Researcher: The target is a bacterial DUF559 domain-containing protein: MSLSQSKKLRFIAKELCRELRKNSTHSERILWEIVRNRKLNGFKINRQFPIFYDLNGVENFFIADFYCHQKKLVIEIDGGYHQRQIDYDKIRTEIINSLGIKVIRFKNEEIENNLKDVLNKIKNELQYT

The starting nanobody, numbered sequentially along its chain, is: QWQLVESGGGLVQAGGSLRLSCTASGFTYRIIVEGWYRQTAGNEREWVAFIGLGGRTIYADSVKGRFTISRDNAKNTVYLQMNSLKPEDTAVYYCATDVIGRYGIPGFQEYWGQGTPVTVSS

The predicted pose of the binder on its target:
């Protein structure tokens, strides 16, 4: 993809991420308040973050619910926006794994009802990756 | 059913100006960005300018400083003000949009209108 096409793609991705941050779910807000500003063991974790990839010469992106670049870790909350595109999920997972990025997933209920366990799992992943 | 309706194309002398309009209707997904592509004979479509919901804009290097994209939310219409037109700007201009329901899937996120031709004569 040309440099010009990459600029447009990045603009679109940023606009989508801004909209998703504005319309965050309850579980997303709970986790964000814990991880923002490096509060979780000093790691920088971004929310609604675009990760770009090139597949067969075509640049594209996916939007991670939460992403730690230092550790190449994606944290996803099931039942979010991307879950409504089930046909896409299998291709998405294969692409994410091919980038060397690990994905861990939690349900809304786990975050709302078992937050300590969620945080321990996240901390373990951040420590060993 | 969704529609993207372009208007405002035509014939203009080099150095002149035109304003293109695009009115969107019938989308069931939230439109996140809107903008313009153009296509010359025998070439691929190239993006020209896009505007997001918050009013942020991006321009292709070839039109920066000469073209201005804007949005009238009351009319659900996006405008492309094209100033200091050059013969190289001759193309069919297409309105295009991306919506939130389909992010991250190439080719499934974009909708195009029928196109409006612009000719810039020397």
């Amino acid at each position: 993809m040309s440099l010009s096409q990459s600029k447009k793609l990045r603009f679109i991705a940023k606009e989508l991420c801004r909209e998703l941050r504005k319309n965050s779910t309850h579980s997303e807000r709970i986790l964000w308040e814990i991880v923002r500003n490096r509060k979780l063991n000093g790691f920088k974790i971004n929310r609604q973050f675009p990760i770009f990839y090139d597949l067969n010469g075509v640049e594209n992106f996916f939007i991670a619910d939460f992403y730690c670049h230092q550790k190449k870790l994606v944290i996803e909350i099931d039942g979010g926006y991307h879950q409504r595109q089930i046909d896409y999920d299998k291709i998405r997972t294969e692409i994410i794994n091919s980038l060397g990025i690990k994905v861990i997933r939690f349900k809304n209920e786990e975050i709302e009802n078992n937050l300590k366990d969620v945080l321990n799992k996240i901390k373990n992943e951040l420590q060993y990756t | 059913q969704w529609q993207l309706v372009e208007s405002g194309g035509g014939l203009v002398q080099a150095g002149g100006s035109l304003r293109l309009s695009c009115t969107a209707s019938g989308f069931t997904y939230r439109i996140i960005v809107e903008g313009w592509y153009r296509q010359t004979a025998g070439n691929e479509r190239e993006w020209v300018a896009f505007i997001g919901l918050g009013g942020r804009t991006i321009y292709a290097d070839s039109v920066k400083g000469r073209f201005t994209i804007s949005r009238d939310n009351a009319k659900n219409t996006v405008y492309l003000q094209m100033n200091s037109l050059k013969p190289e700007d001759t193309a069919v201009y297409y309105c295009a949009t991306d919506v939130i329901g389909r992010y991250g899937i190439p080719g499934f996120q974009e909708y195009w209108g029928q196109g409006t031709p612009v000719t810039v004569s020397s």

Modeller: All structures and binding outcomes here are predictions, with no experimental measurements behind them.

Researcher: The first variant carries I58N and Y103F. The binder's Ile58 in CDR2 rests against target Lys7 and Phe11, and Tyr103 in CDR3 against target His82. What happens?

Modeller: It is expected to be a much weaker binder, and no reliable pose emerges. A polar asparagine may suit Phe11 poorly, but the mutations' effects cannot be separated.

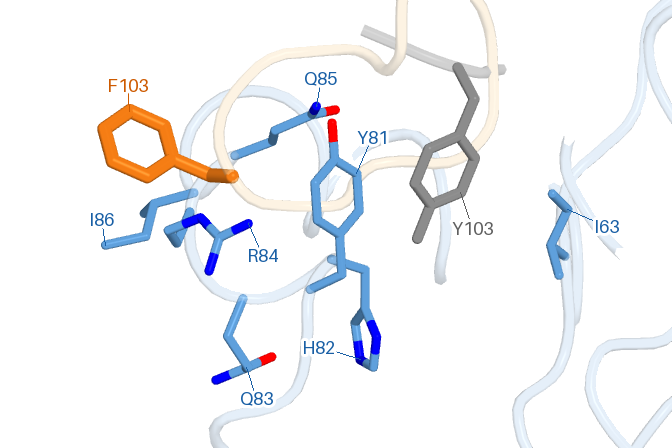
Y103F is overlaid on the earlier pose near target His82, with the old side chain gray, the new one orange and target residues blue. Dashes in these pictures mark polar contacts in a single prediction; a bond that most other predictions lack is treated as absent in the text.

Researcher: What about V33W, I58T and V99A? Val33 in CDR1 touches target Ile12 and Glu15, Ile58 meets target Lys7 and Phe11, and Val99 in CDR3 has no steady partner.

Modeller: Much weaker binding is expected, again without a dependable pose. Tryptophan may crowd the target helix, and position 58 again loses hydrophobic surface.

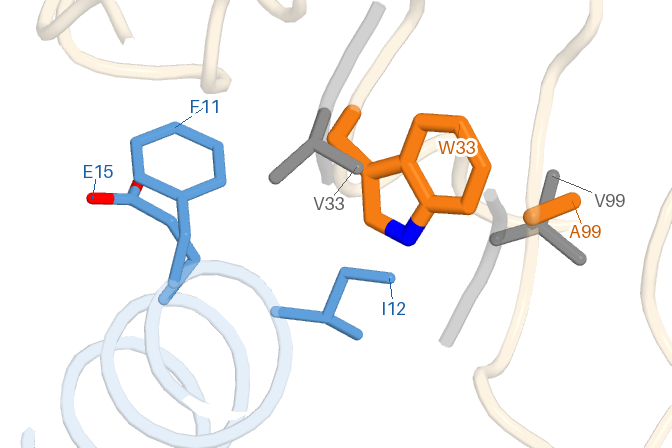
V33W and V99A are shown with target Phe11, Ile12 and Glu15.

Researcher: And R56Q with T57I, in CDR2? Arg56 forms a salt bridge with target Glu15 but lies against the like-charged Arg18. Thr57 grazes target Phe11.

Modeller: This is expected to be a weaker binder. Gln56 touches target Phe11 and Glu15, while Ile57 stays marginal. Losing the salt bridge may cost more than relieving the repulsion gains.

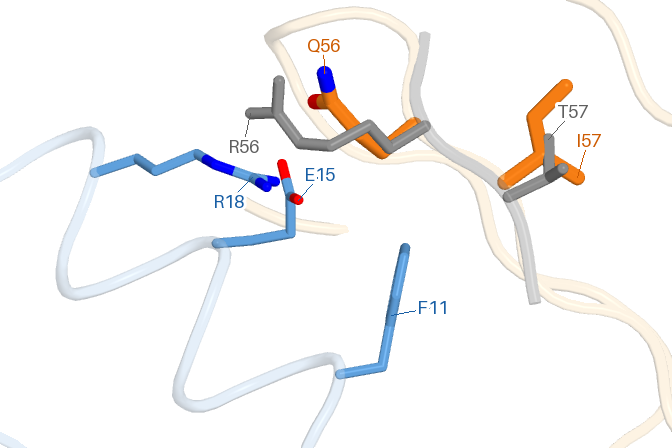
R56Q and T57I appear with target Phe11, Glu15 and Arg18.

Researcher: How about G52D with Y103F? Gly52 in CDR2 just reaches target Phe11 and Glu15, and Tyr103 meets target His82.

Modeller: The prediction is a much weaker binder, with no trustworthy pose. Aspartate could repel Glu15, though Y103F, shared with the first variant, could also be responsible.

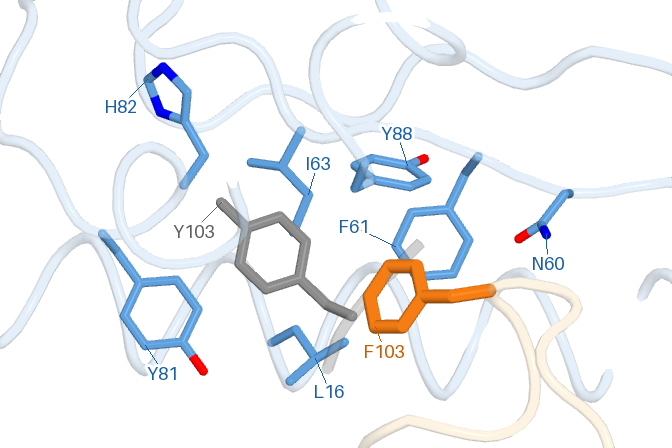
Y103F is overlaid on the earlier pose, with target Tyr81, His82 and Tyr88.

Researcher: Next are R102D and G104K, in CDR3. Arg102 has no stable contact, and Gly104 brushes target Phe61 and Tyr88.

Modeller: This is expected to be a stronger binder and becomes the working design. Asp102 only grazes target Tyr88 and Lys104 has no steady partner, so the benefit may be indirect. The pose shifts: binder Asp98 pairs with target Lys8 and binder Phe108 meets target Leu9, while CDR1 loses some packing.

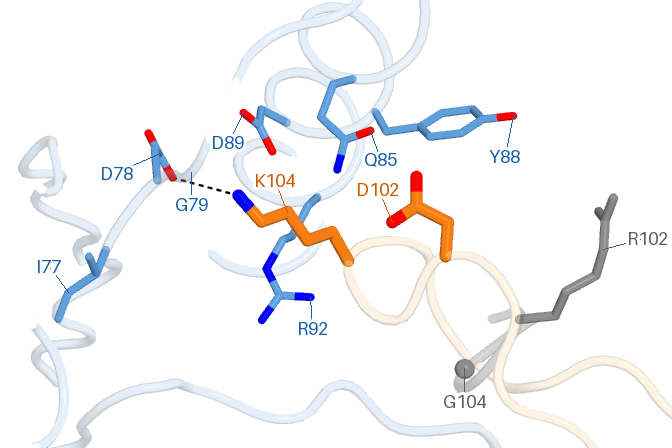
G104K and R102D are shown near target Tyr88 and Arg92, with the old binder overlaid on the new pose.

Researcher: What do I32V and G101N do? Ile32 in CDR1 now touches target Leu16, and Gly101 in CDR3 makes no lasting contact.

Modeller: Stronger binding is expected, so both carry forward. Val32 contacts target Glu15, Leu16 and Glu19, while Asn101 remains unengaged. Binder Lys104 gains a salt bridge to target Asp65, although binder Asp98 loses its own. The smaller valine may let CDR1 settle against the helix.

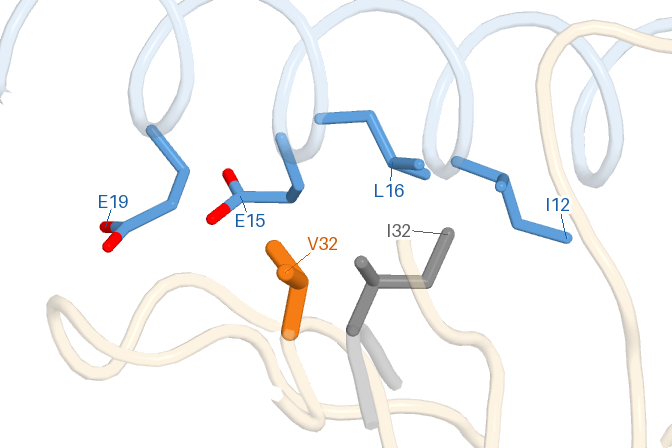
I32V is shown with target Ile12, Glu15, Leu16 and Glu19.

Researcher: Then R30Y and D102H? Arg30 in CDR1 forms a salt bridge with target Glu19, and Asp102 skims target Gln85.

Modeller: That variant is expected to bind more weakly. Tyr30 touches and hydrogen-bonds to Glu19, but probably cannot replace the charge pairing. His102 has no steady partner, and binder Gly107 loses its backbone hydrogen bond to target Phe61.

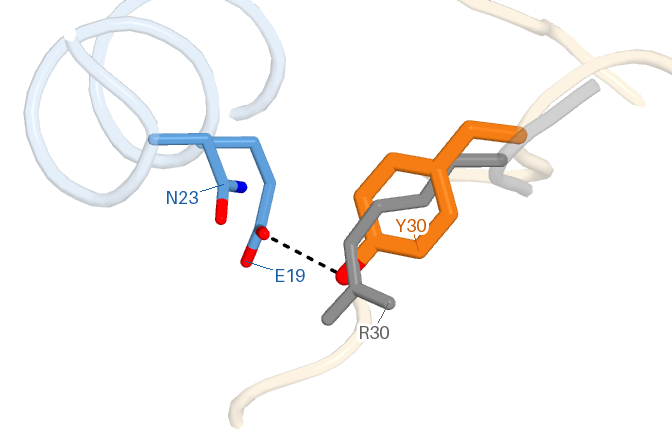
R30Y appears with target Glu19 and Asn23.

Researcher: What about I100V and G107I, in CDR3? Ile100 lies against target Leu16, Glu19 and Leu20, and Gly107 makes that backbone bond to Phe61.

Modeller: A weaker binder is expected. The pose shifts, Val100 loses steady contact, and Ile107 merely brushes target Tyr88. Reduced packing and the lost backbone bond may both contribute.

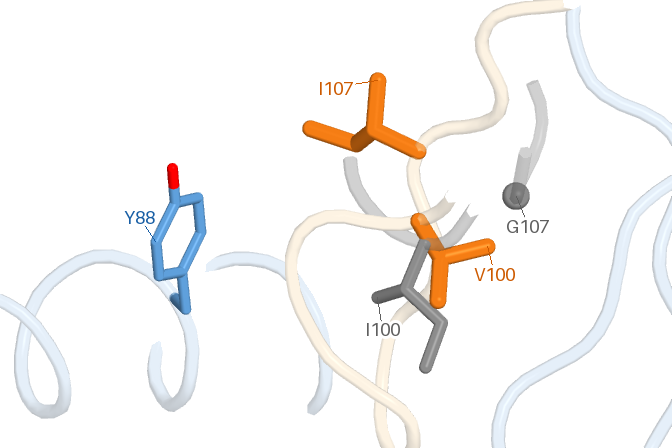
I100V and G107I are shown with target Tyr88, the old binder overlaid on the new pose.

Researcher: Suppose I100V comes with Y103D instead? Ile100 has the same partners, and Tyr103 now leans on target Arg84 and Tyr88.

Modeller: This too is expected to be a weaker binder. Val100 keeps only target Leu20, and Asp103 hardly reaches target Gln85 and Tyr88. Both smaller side chains probably bury less surface.

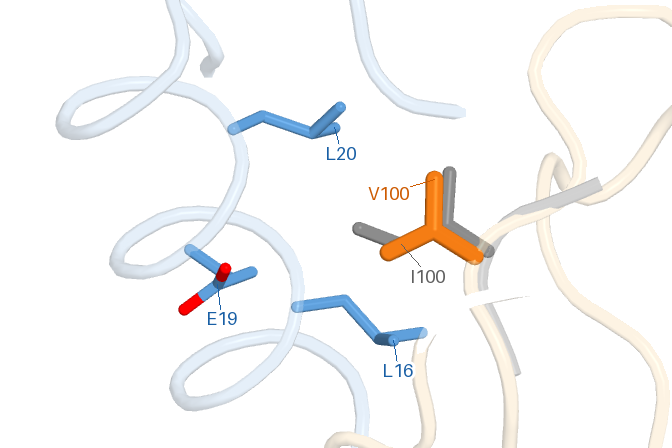
I100V is shown with target Leu16, Glu19 and Leu20.

Researcher: Next come R56N, I105W and F108I. Arg56 contacts target Phe11, Glu15 and Arg18. In CDR3, Ile105 touches target Arg92, and Phe108 meets target Leu9, Ile12, Leu16 and Phe61.

Modeller: The combination is expected to be a stronger binder and becomes the working design. Trp105 spreads across target Tyr53, Phe62, Arg92, Ile95 and Ile96. Asn56 hydrogen-bonds to target Glu15 without the repulsion from Arg18, and Ile108 retains only target Ile12. In the shifted pose, the backbones of binder Leu53 and Gly54 also bond to Glu15, and binder Asp98 regains target Lys8. Covering a largely hydrophobic patch with tryptophan plausibly helps, but no mutation is isolated.

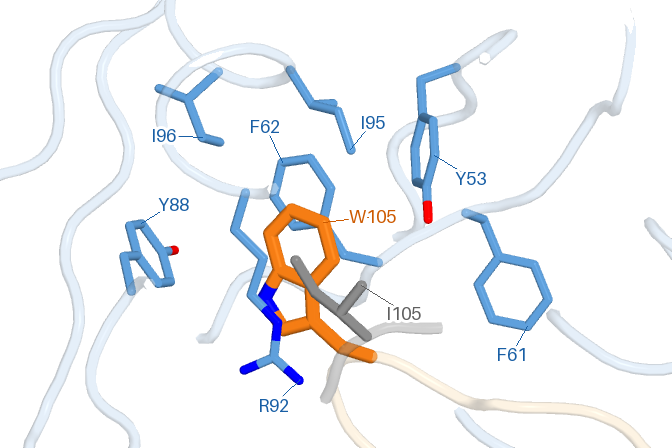
I105W is shown with target Tyr53, Phe62, Arg92, Ile95 and Ile96.

Researcher: And Y59F with E110S? Tyr59 in CDR2 grazes target Lys7, while Glu110 in CDR3 forms a salt bridge with target Lys8.

Modeller: Predicted binding is about the same, so the working design stays. Neither new residue holds a contact. The bridge may be dispensable because binder Asp98 also pairs with Lys8.

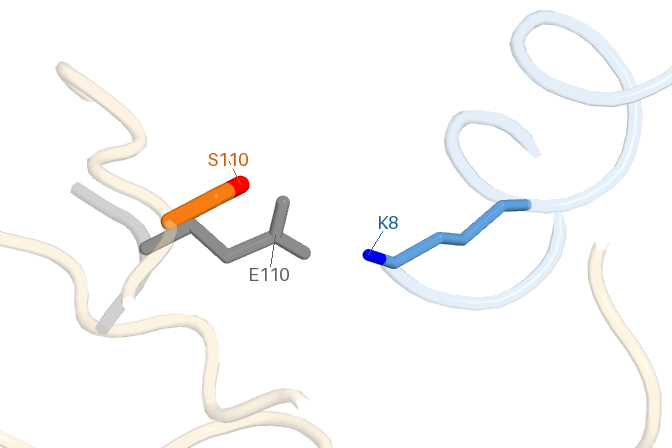
E110S appears with target Lys8.

Researcher: What of W105Q, P106L and E110D? Trp105 covers its patch, Pro106 touches target Leu16 and Phe61 with a backbone bond to Asn60, and Glu110 pairs with target Lys8.

Modeller: A much weaker binder is expected. The pose shifts, sending Gln105 to target Leu16, Phe61 and Ile63, and Leu106 to target Tyr88, Arg92 and Ile95. Asp110 disengages. Losing both the large ring and proline's rigidity probably rearranges the loop.

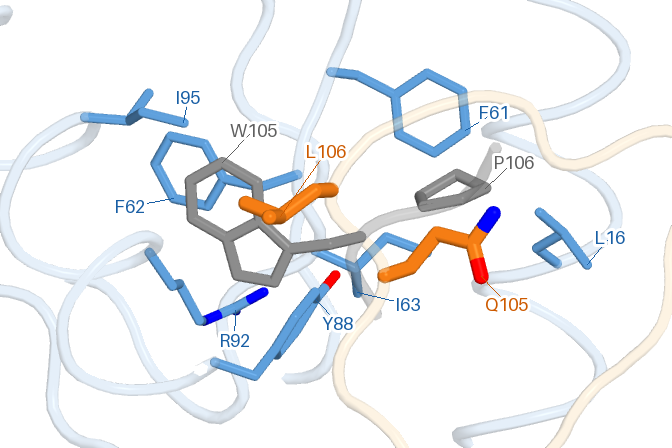
W105Q and P106L are shown with target Leu16, Phe61, Tyr88 and Arg92.

Researcher: How do K104R and W105F fare? Beside Trp105 on its patch, Lys104 hydrogen-bonds to target Gln48, pairs backbones with target Ile63 and bridges to target Asp65.

Modeller: Binding is expected to be weaker. Arg104 keeps the Ile63 and Asp65 bonds and adds a salt bridge to target Glu28, but loses Gln48. Phe105 gains target Tyr88 and Ile91 while losing Phe62 and Ile96. The smaller ring may fit less well.

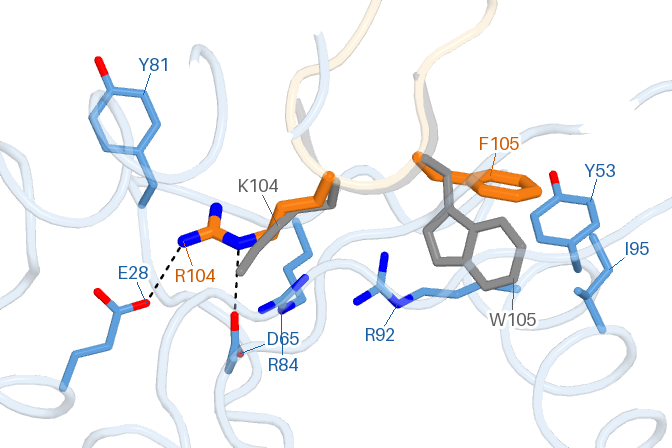
K104R and W105F appear with target Glu28, Tyr53, Asp65 and Arg92.

Researcher: And T57Y with W105Y? Thr57 skims target Phe11, and Trp105 sits among target Tyr53, Phe62, Arg92, Ile95 and Ile96.

Modeller: This is expected to be a much weaker binder. Tyr57 stays peripheral. Tyr105 touches target Tyr88 and Arg92 and hydrogen-bonds to Asp89, which probably cannot compensate for leaving the hydrophobic residues. Binder Pro106 also loses its bond to target Asn60.

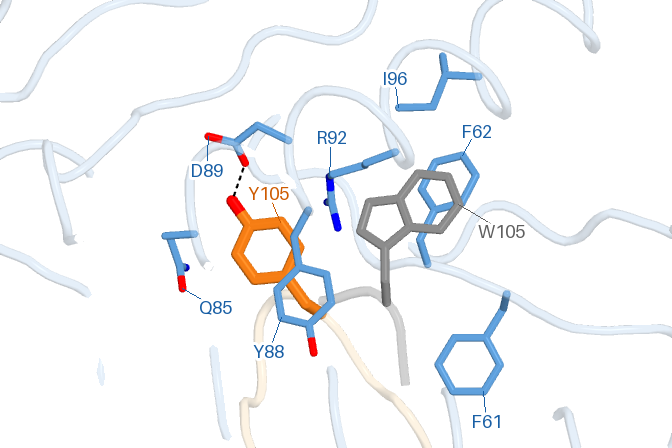
W105Y is shown with target Phe62, Tyr88, Asp89 and Arg92.

Researcher: What about G52A with W105F? Gly52 lightly touches target Phe11 and Glu15, and Trp105 occupies the same patch.

Modeller: Predicted binding is much weaker. Phe105 rests only on target Tyr88 and Arg92. Ala52 presses against Phe11 and Glu15, and binder Leu53 and Gly54 lose their backbone bonds to Glu15. Even a methyl group may displace CDR2, which could explain the larger drop than in the other W105F variant.

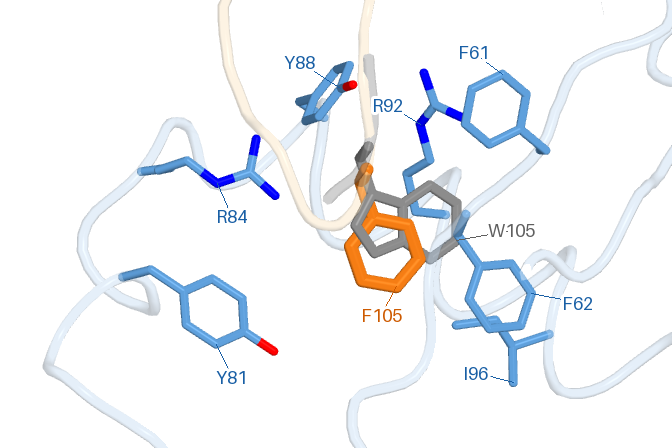
W105F appears with target Phe62, Tyr88, Arg92 and Ile96.

Researcher: Then G55P and I100R? Gly55 in CDR2 brushes target Glu15, and Ile100 now contacts target Leu16.

Modeller: The expectation is a much weaker binder. Arg100 touches target Leu16 and Phe61, while Pro55 has no steady partner. Binder Gly54 and Pro106 lose their backbone bonds to the target. Proline may distort the turn, and arginine's charge may sit badly among hydrophobic neighbours.

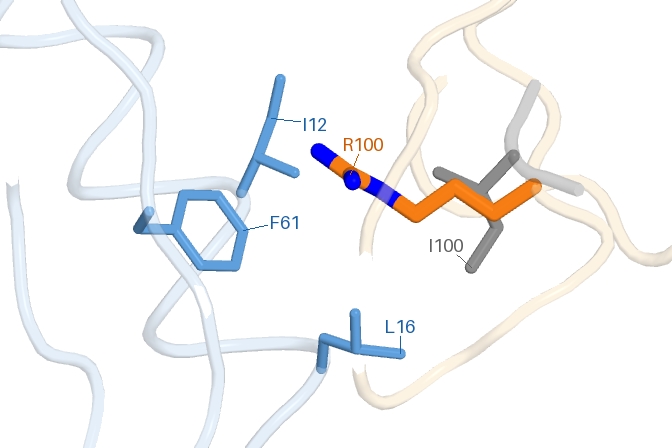
I100R is shown with target Ile12, Leu16 and Phe61.

Researcher: And K104V with I108M? Lys104 engages target Gln48, Ile63 and Asp65, and Ile108 touches target Ile12.

Modeller: It is expected to be a weaker binder. Val104 contacts only target Tyr88, and Met108 just grazes target Tyr53, Phe61 and Tyr88. The pose shifts and CDR2 loses its backbone bonds to target Glu15. Removing lysine's polar links may unmoor CDR3, though I108M could contribute.

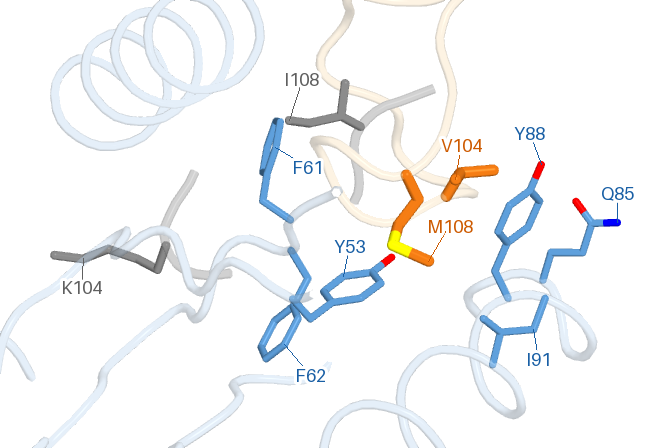
K104V and I108M are shown with target Tyr53, Phe61 and Tyr88, the old binder overlaid on the new pose.

Researcher: Which design comes out best overall?

Modeller: The working design with I32V, R56N, G101N, R102D, G104K, I105W and F108I. It is expected to be a much stronger binder than the start, and its interface is confidently predicted.

Its sequence is: QWQLVESGGGLVQAGGSLRLSCTASGFTYRIVVEGWYRQTAGNEREWVAFIGLGGNTIYADSVKGRFTISRDNAKNTVYLQMNSLKPEDTAVYYCATDVINDYKWPGIQEYWGQGTPVTVSS

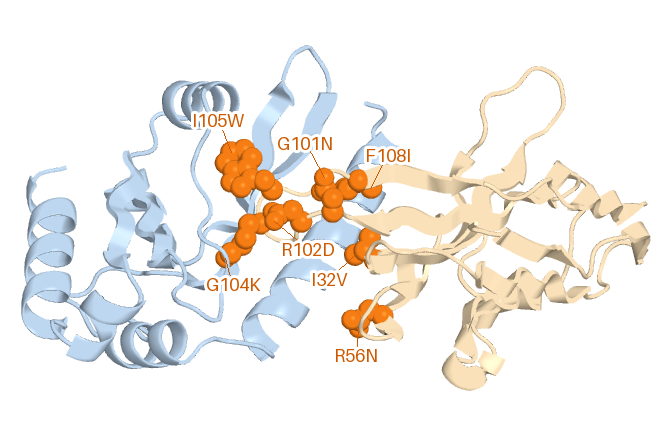
The whole final complex shows the target in pale blue, the binder in pale orange and the changed side chains as orange spheres.

Researcher: So what does this target want from a binder?

Modeller: Because mutations came in groups, individual preferences are inferences. In CDR3, the predictions favor tryptophan at 105 for the patch around target Phe62 and Ile96, and lysine at 104 for target Gln48 and Asp65. They also favor hydrophobic cover for target Leu16 from binder Ile100, Tyr103 and Pro106.

Along the target's first helix, they favor small hydrophobic side chains at binder positions 32 and 33, isoleucine at 58 against target Phe11, and an acidic partner for target Lys8. Glycine at 52 and asparagine at 56 suit a CDR2 turn that hydrogen-bonds to target Glu15.

They argue against smaller rings or glutamine at 105, shortening or charging position 100, polar residues at 58, and added bulk at 33 or 52.